# Fitting a Minibinder to a Spiroplasma Oxidoreductase

The target is a Gfo/Idh/MocA family oxidoreductase from an unclassified Spiroplasma, possibly just one domain of it. Its site combines largely hydrophobic strands with helices and loops bearing several charges. Our 63-residue minibinder meets it mainly through helix 1, with help from helix 3.

Target sequence: MIRIGVIGTGKIVQRFIKQALTNKKVKITCIYSRSLDKAETWAKKYNIANSTDDLNKMIEHIDAIYIASPNGLHYKQSKLFLNNNIHVLVEKTITFTVEEVKDLISLARSKKLILLEAYVTVHLPIFSKLKISSWNKSRSS

Starting binder: MLSEEDAFMLKSIYVNTVVDETGLSDEEIRKLMRKMFGEGVEDISDLSDEELVEIVKYLKENY

The predicted pose of the binder on its target:
């Protein structure tokens, strides 16, 4: 069971939750919003056990985080969660500088964590010889 | 540390979220993957990490 936290309450977060709920090995366990009322509303809507307006309170409930916050927050939030051994999936947006990207990549690699966003993929485990028989229609290899 | 299966599962949820945002049908996305990466591709599980980044970029840029 992989425990996933979500940051944000927008349309893309709704789509992410919908995709995650189709998988029995995954659970959305925590939702963050700067507006606690929004976090609580979404938690009730999707049966999410924990809602918060404090990012640090998410850490104990999750193995991975989906970040869909405003662009200016992505670097700081990504670094917080990587430093706490949490896999990071960022909805969109490159970090602001080349230095920030290099820092996040280096941190993810050193900790053997996943860092995913539209223009960067870091440290996925070796995916080579496993057949995934029922997930997304497996194929022989 | 995640197993290879669990890592692929997270990657799949992420990629499928991007696909869902485009509004493309399963048939349309499969045809796109085959056009980009070869006729042997049936779903995202057939793509390398590099190919997954490439299709995510393509979808974000065109849809």
């Amino acid at each position: 069971m992989i425990r996933i936290g979500v940051i944000g309450t927008g349309k893309i977060v709704q789509r992410f939750i919908k995709q995650a709920l189709t998988n029995k090995k995954v659970k959305i366990t925590c939702i963050y919003s700067r507006s606690l009322d929004k976090a609580e509303t979404w938690a009730k809507k999707y049966n999410i056990a924990n809602s918060t307006d404090d990012l640090n309170k998410m850490i104990e409930h999750i193995d991975a985080i989906y970040i869909a916050s405003p662009n200016g927050l992505h670097y700081k939030q990504s670094k917080l969660f990587l430093n706490n051994n949490i896999h990071v999936l960022v909805e969109k947006t490159i970090t602001f500088t080349v230095e920030e990207v290099k820092d996040l990549i280096s941190l993810a690699r050193s900790k053997k964590l996943i860092l995913l966003e539209a223009y960067v993929t870091v440290h996925l485990p070796i995916f080579s010889k496993l057949k995934i028989s029922s997930w997304n229609k497996s194929r022989s290899s | 540390m995640l197993s290879e299966e669990d890592a692929f599962m997270l990657k799949s949820i992420y990629v499928n979220t991007v696909v869902d945002e485009t509004g493309l049908s399963d048939e349309e996305i499969r045809k796109l993957m085959r056009k980009m990466f070869g006729e042997g591709v049936e779903d995202i599980s057939d793509l390398s990490d590099e190919e997954l980044v490439e299709i995510v970029k393509y979808l974000k840029e065109n849809y």

Every structure here is predicted, and every verdict on binding is computed from those models rather than measured. Each round mutates the best design so far, the incumbent, which only an improvement replaces. Residues are the binder's unless marked as the target's.

## The charged edge and the central tyrosine

Problem: Round 1 makes E4P, G40E and K60R. Only K60 has steady contacts, forming a salt bridge with target E91 and touching target A118. Is this a predicted upgrade?

Solution: No, more of a sidegrade. The binder shifts, and R60 keeps both partners while adding target K92. Either positive side chain seems to serve.

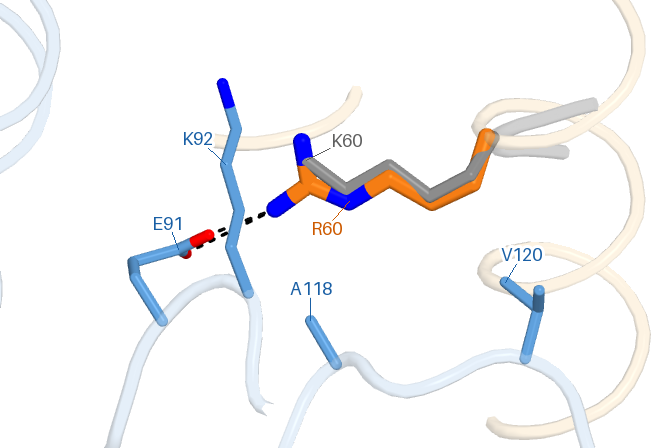
K60R near target E91, K92 and A118, with the old side chain gray, the new orange and target residues blue. Throughout, dashed lines are the polar contacts of just the one model drawn; the text counts only contacts that most of the models share.

Problem: Round 2 makes Y14M and E21N. Y14 lies against target Y66, L89, V90, L116 and E117 and hydrogen-bonds to the target backbone; E21 sits near the like-charged target E91. Which way is modelled binding pushed?

Solution: Nowhere; it stays put. In a shifted pose, M14 keeps only target L89 and L116, while N21 meets target I12 and R15. Relieved repulsion may offset the lost ring.

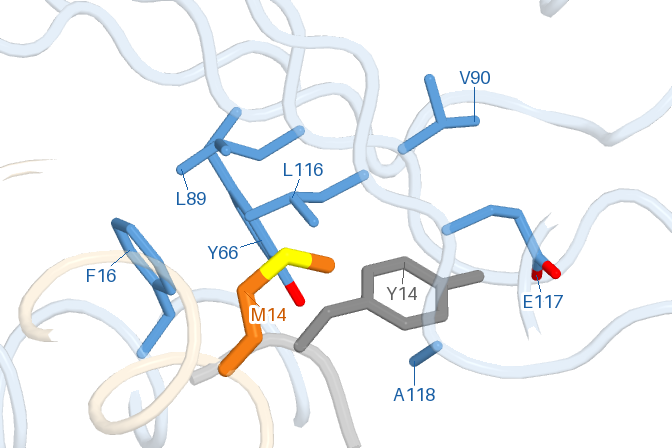
Y14M among target Y66, L89, V90 and L116.

## The rim and the strand face

Problem: Round 3 makes E4I and D49F, replacing helical acids without steady partners. Which way do you predict affinity shifts?

Solution: Downward; predicted affinity drops. I4 reaches target F127 and L130, and F49 reaches target H123, F127 and S128. These greasy additions may draw the binder into a poorer position.

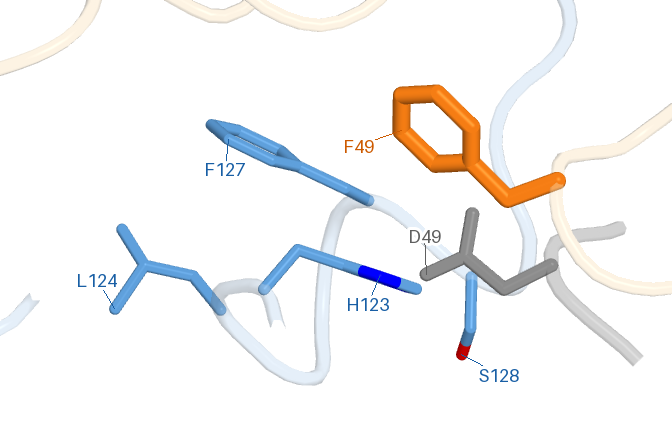
D49F beside target H123, F127 and S128.

Problem: Round 4 makes L2Y, L10I and K57A. L2 touches target I2 and H87; L10, target I2, I4 and A64; and K57, target Y119. Would you expect an improvement on the incumbent?

Solution: No, a large predicted step backward. No reliable pose emerges. Reshaping the strand-facing leucines may spoil their fit, but no single mutation can be blamed.

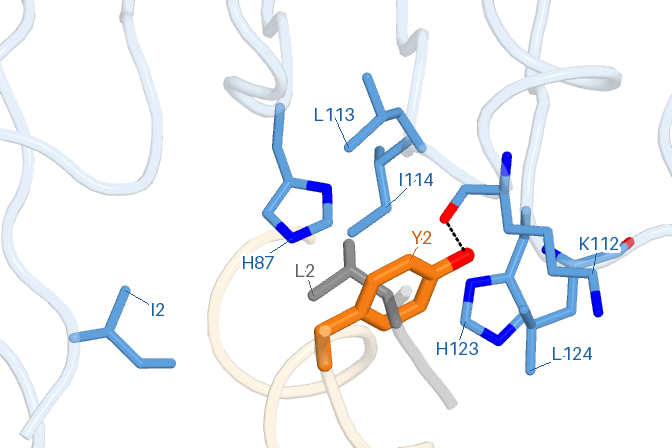
L2Y near target I2, H87 and I114.

Problem: Round 5 makes D43E and I44S, at loop positions lacking steady contacts. Is this a predicted upgrade?

Solution: No, a downgrade. S44 hydrogen-bonds to the backbone of target I132 and touches target W135, E43 grazes target N136, and E61 bonds to target Y119. The pose moves, but these gains do not explain the decline.

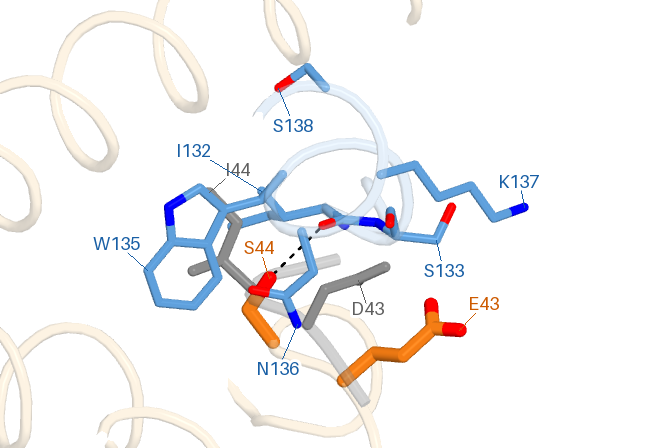
I44S and D43E near target I132, W135 and N136.

Problem: Round 6 makes E4P, A7K and V15A in helix 1. A7 just brushes target I114; the others have no steady partner. Which way is modelled binding pushed?

Solution: Upward, and all three mutations carry forward. K7 hydrogen-bonds to the backbone of target K112 and, as the binder shifts, joins L10 and K11 against target I114. Lysine's long stem and polar tip plausibly help, though its effect is not isolated.

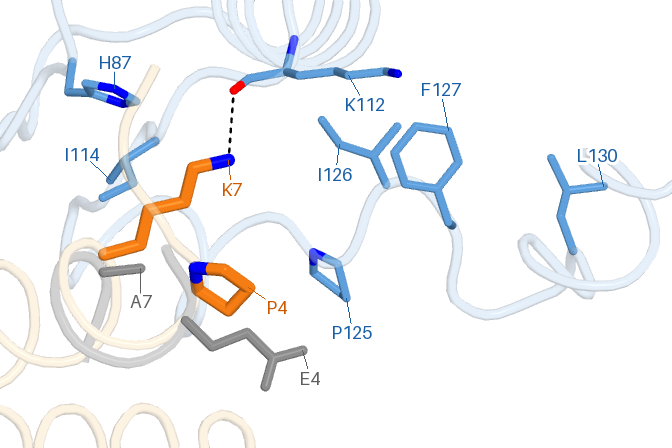
A7K and E4P near target K112, I114 and F127.

## Along helix 1

Problem: Round 7 makes K11F, N16H and E21W. K11 touches target I114 and L116; N16, target Q19; and E21, target I12. Which way do you predict affinity shifts?

Solution: Steeply downward in the prediction, with no dependable pose. Three new rings may crowd the helix's binding face.

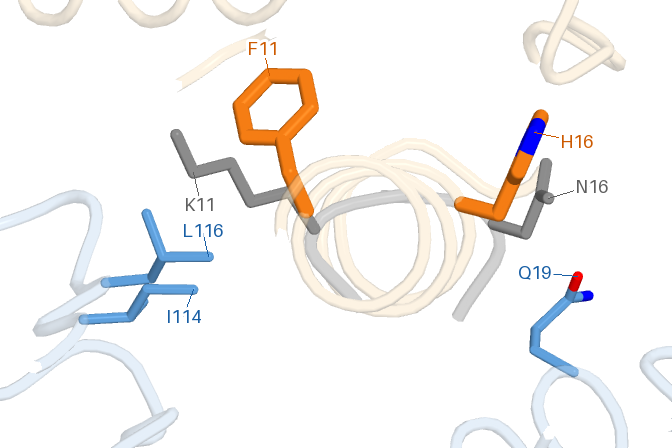
K11F and N16H with target Q19, I114 and L116.

Problem: Round 8 makes D6W and L10F. Both original residues touch target I2, and L10 also meets target I4, A64 and I114. Would you expect an improvement?

Solution: No, a large predicted setback, and the binder's placement becomes uncertain. The strand face may lack room for these aromatics.

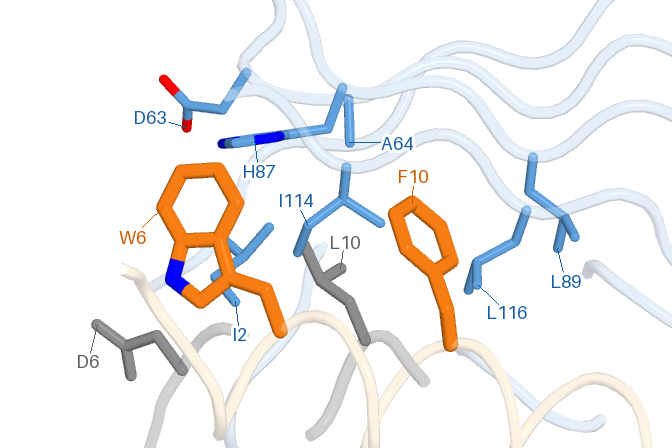
L10F and D6W against target I2, A64 and I114.

Problem: Round 9 makes D20F and E61I. D20 holds target R15 through a salt bridge and a backbone hydrogen bond; E61 has no steady partner. Is this a predicted upgrade?

Solution: No, a severe downgrade, without a trustworthy pose. Losing the charge pair is the likeliest explanation.

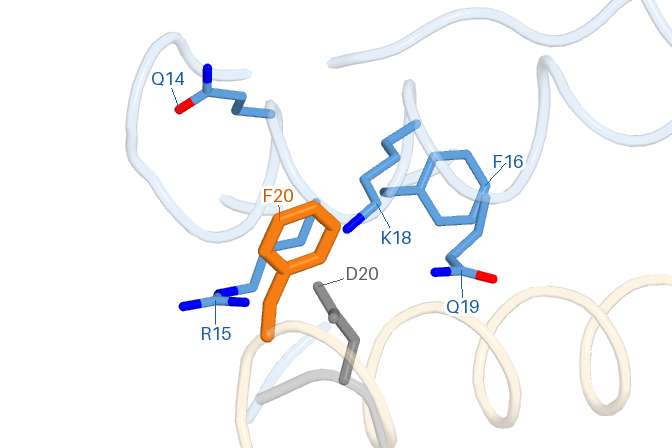
D20F, laid onto the earlier pose, near target R15 and Q19.

Problem: Round 10 makes D6E and E21M. D6 touches target I2, and E21 target I12. Which way is modelled binding pushed?

Solution: Nowhere much. Both contacts persist, M21 adds target R15, and Y14 bonds to target E91, while M9 leaves target I2. Both positions seem to tolerate these flexible replacements.

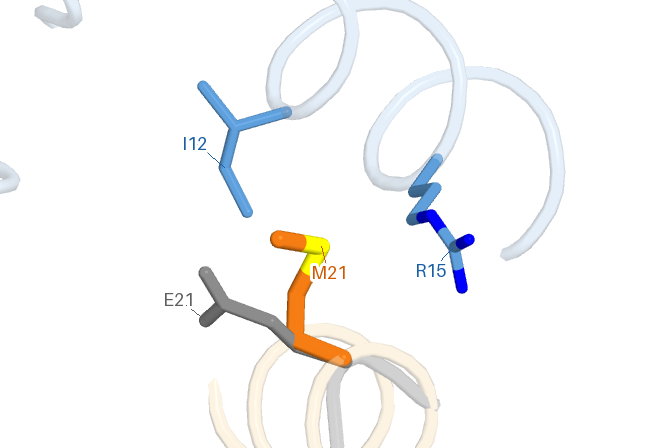
E21M beside target I12 and R15.

Problem: Round 11 makes I13L and E61M. I13 nestles among target F16, Q19, A20 and V26; E61 lacks steady contacts. Which way do you predict affinity shifts?

Solution: Neither way; predicted affinity holds. L13 keeps all but target V26, so a similarly sized hydrophobe apparently suffices.

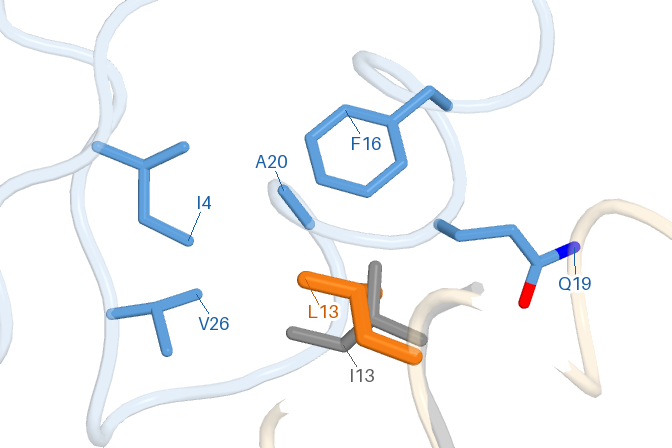
I13L among target F16, Q19, A20 and V26.

## Helix 3 and the polar contacts

Problem: Round 12 makes L2I and V53Y. L2 touches target I2 and H87, and V53 rests on target T121. Would you expect an improvement?

Solution: No, a long step backward in the prediction. The new isoleucine keeps only target H87, and Y53 merely skims the loop around target T121. L10, K11 and K60 also lose packing, suggesting that tyrosine props the interface open.

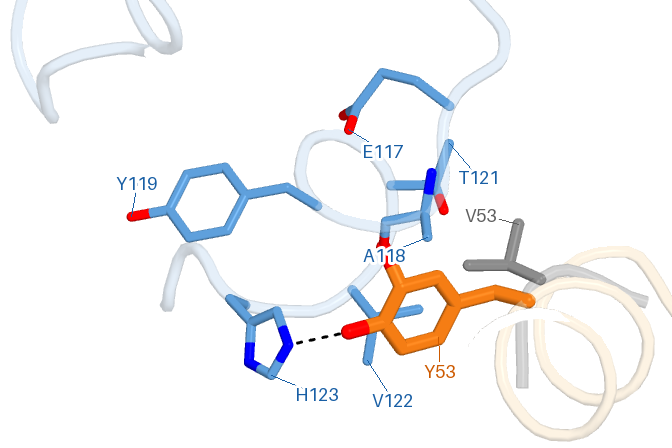
V53Y near target Y119 and T121, with the old binder laid onto the new pose.

Problem: Round 13 makes K7E, L10A and K60R. K7 engages target K112 and I114; L10, target I2, I4, A64 and I114; and K60, target E91 and A118. Is this a predicted upgrade?

Solution: No, a major downgrade, with no convincing pose. K60R appears harmless in round 1, so suspicion falls on the charge reversal at 7 and the hollow left at 10.

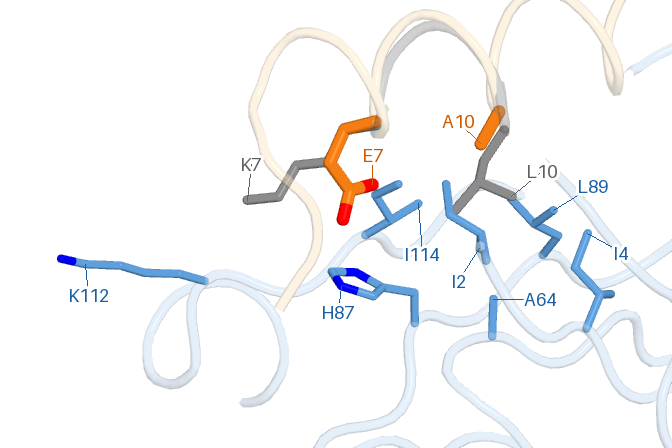
L10A and K7E, laid onto the earlier pose, near target I4, A64 and K112.

Problem: Round 14 makes K7L, Y14F and N16H. K7 and Y14 hydrogen-bond to the backbone of target K112 and V90 respectively; N16 touches target Q19. Which way is modelled binding pushed?

Solution: Sharply downward. The pose shifts, L7 meets target H87 and I114, F14 retains most neighbours, and H16 keeps target Q19. Both hydrogen bonds vanish, which may matter jointly, since round 2 loses tyrosine's bonds without net cost.

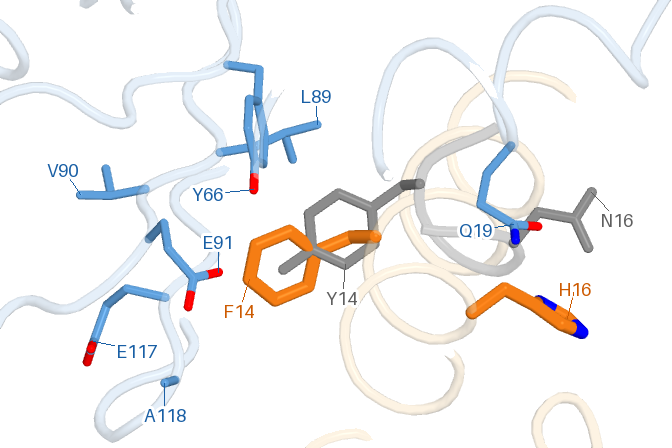
Y14F and N16H with target Q19, Y66 and V90.

Problem: Round 15 makes T17M and D20L. T17 sits against target I12, R15 and F16, and D20 pairs with that arginine. Which way do you predict affinity shifts?

Solution: Far downward in the prediction, leaving no reliable pose. As in round 9, a hydrophobe cannot supply the salt bridge, and methionine may also crowd the target helix.

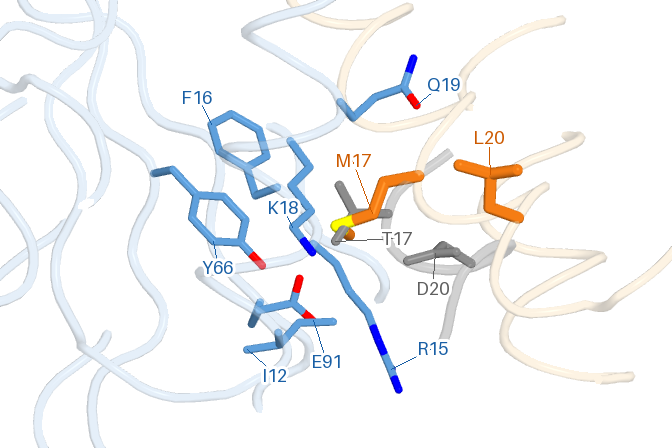
T17M and D20L near target I12, R15 and F16.

## The flanks of helix 1

Problem: Round 16 makes F8Y and M9I. F8 has no steady partner in the incumbent; M9 touches target I2, N23, K25 and V26. Would you expect an improvement?

Solution: Yes, a predicted improvement, and both mutations carry forward. Y8 stays unengaged, I9 keeps target I2 and K25, and E5 gains a salt bridge to that lysine. Compact isoleucine may permit this pairing, though the credit cannot be divided.

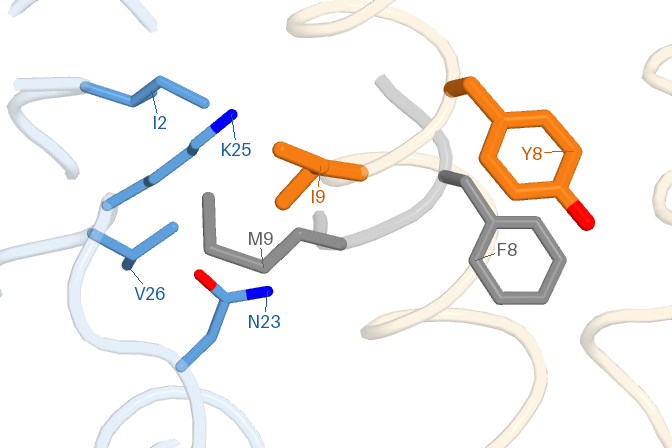
M9I and F8Y near target I2, N23, K25 and V26.

Problem: Round 17 makes I9V and E51Q. I9 touches target I2 and K25; E51 forms a salt bridge with target K137. Is this a predicted upgrade?

Solution: No, a sidegrade. V9 keeps only target I2, and the bridges from positions 5 and 51 disappear. Neither seems essential, which weakens our explanation of round 16.

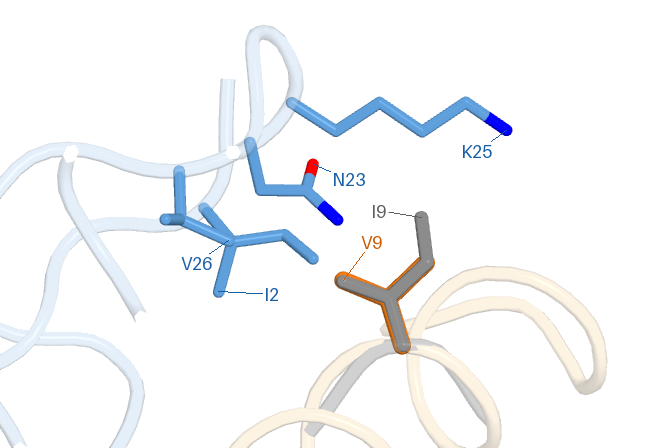
I9V beside target I2 and K25.

Problem: Round 18 makes T22V and D49S, at helical positions without steady contacts. Which way is modelled binding pushed?

Solution: Nowhere; it stays put. Neither replacement engages the target, which probably explains the indifference.

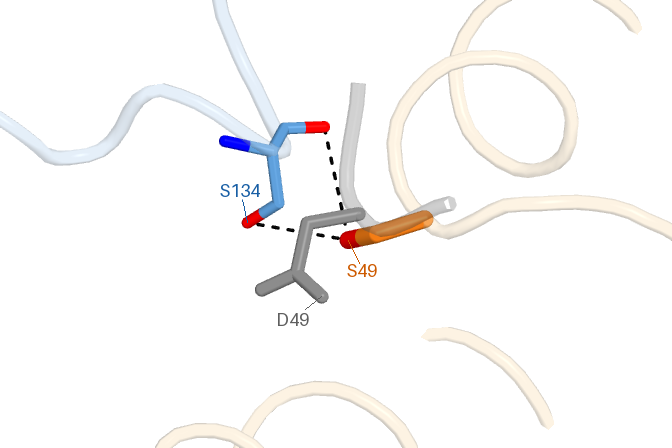
D49S with target S134.

Problem: Round 19 makes K11I and K60R. K11 lies on target I114 and L116; K60 engages target E91 and A118. Which way do you predict affinity shifts?

Solution: Upward; predicted affinity rises, and both mutations stay. The binder shifts, I11 meets target L116 and F127, L10 adds target H87, and R60 keeps lysine's partners. Isoleucine plausibly suits this oily patch better than a charge, although it is never tested alone.

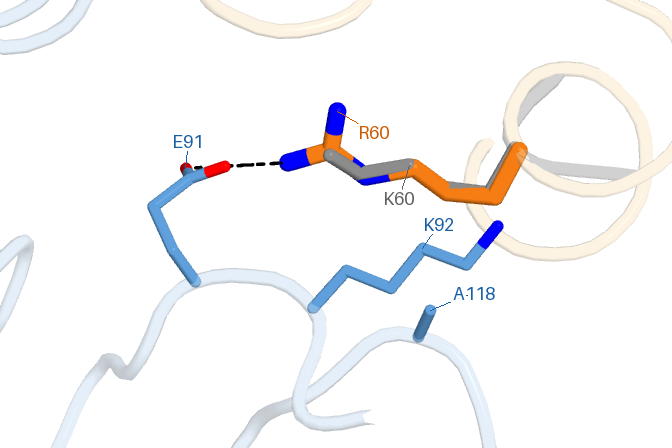
K60R near target E91, K92 and A118, with the old binder laid onto the new pose.

## The whole interface

Round 19 gives the best design, predicted to bind far better than the start, with a confidently modelled interface. It carries E4P, A7K, F8Y, M9I, K11I, V15A and K60R.

Final binder: MLSPEDKYILISIYANTVVDETGLSDEEIRKLMRKMFGEGVEDISDLSDEELVEIVKYLRENY

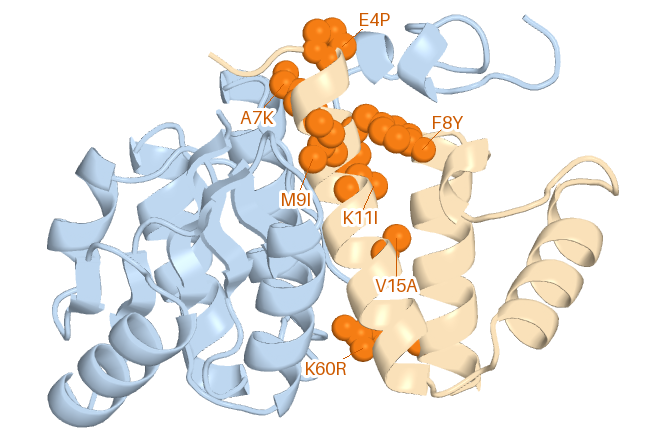
The final complex, target pale blue and binder pale orange, with side chains changed from the start as orange spheres.

What does this target want? The predictions favor a helix presenting medium-sized aliphatic side chains at 9, 10, 11 and 13, with leucine at 10 facing the target strands. They favor keeping tyrosine at 14, against target Y66 and L89 and bonded to the backbone of target V90. Lysine suits position 7 beside target I114, although its hydrogen bond is absent from the final model. At the edges, they favor an acid at 20 for target R15 and a positive charge at 60 for target E91.

The predictions discourage replacing L10, making position 20 hydrophobic, and placing much bulkier residues at 6, 11, 17 or 53, though each warning comes from combined mutations. Extra rim contacts do not by themselves raise predicted affinity, so preserve the fit of helix 1 first.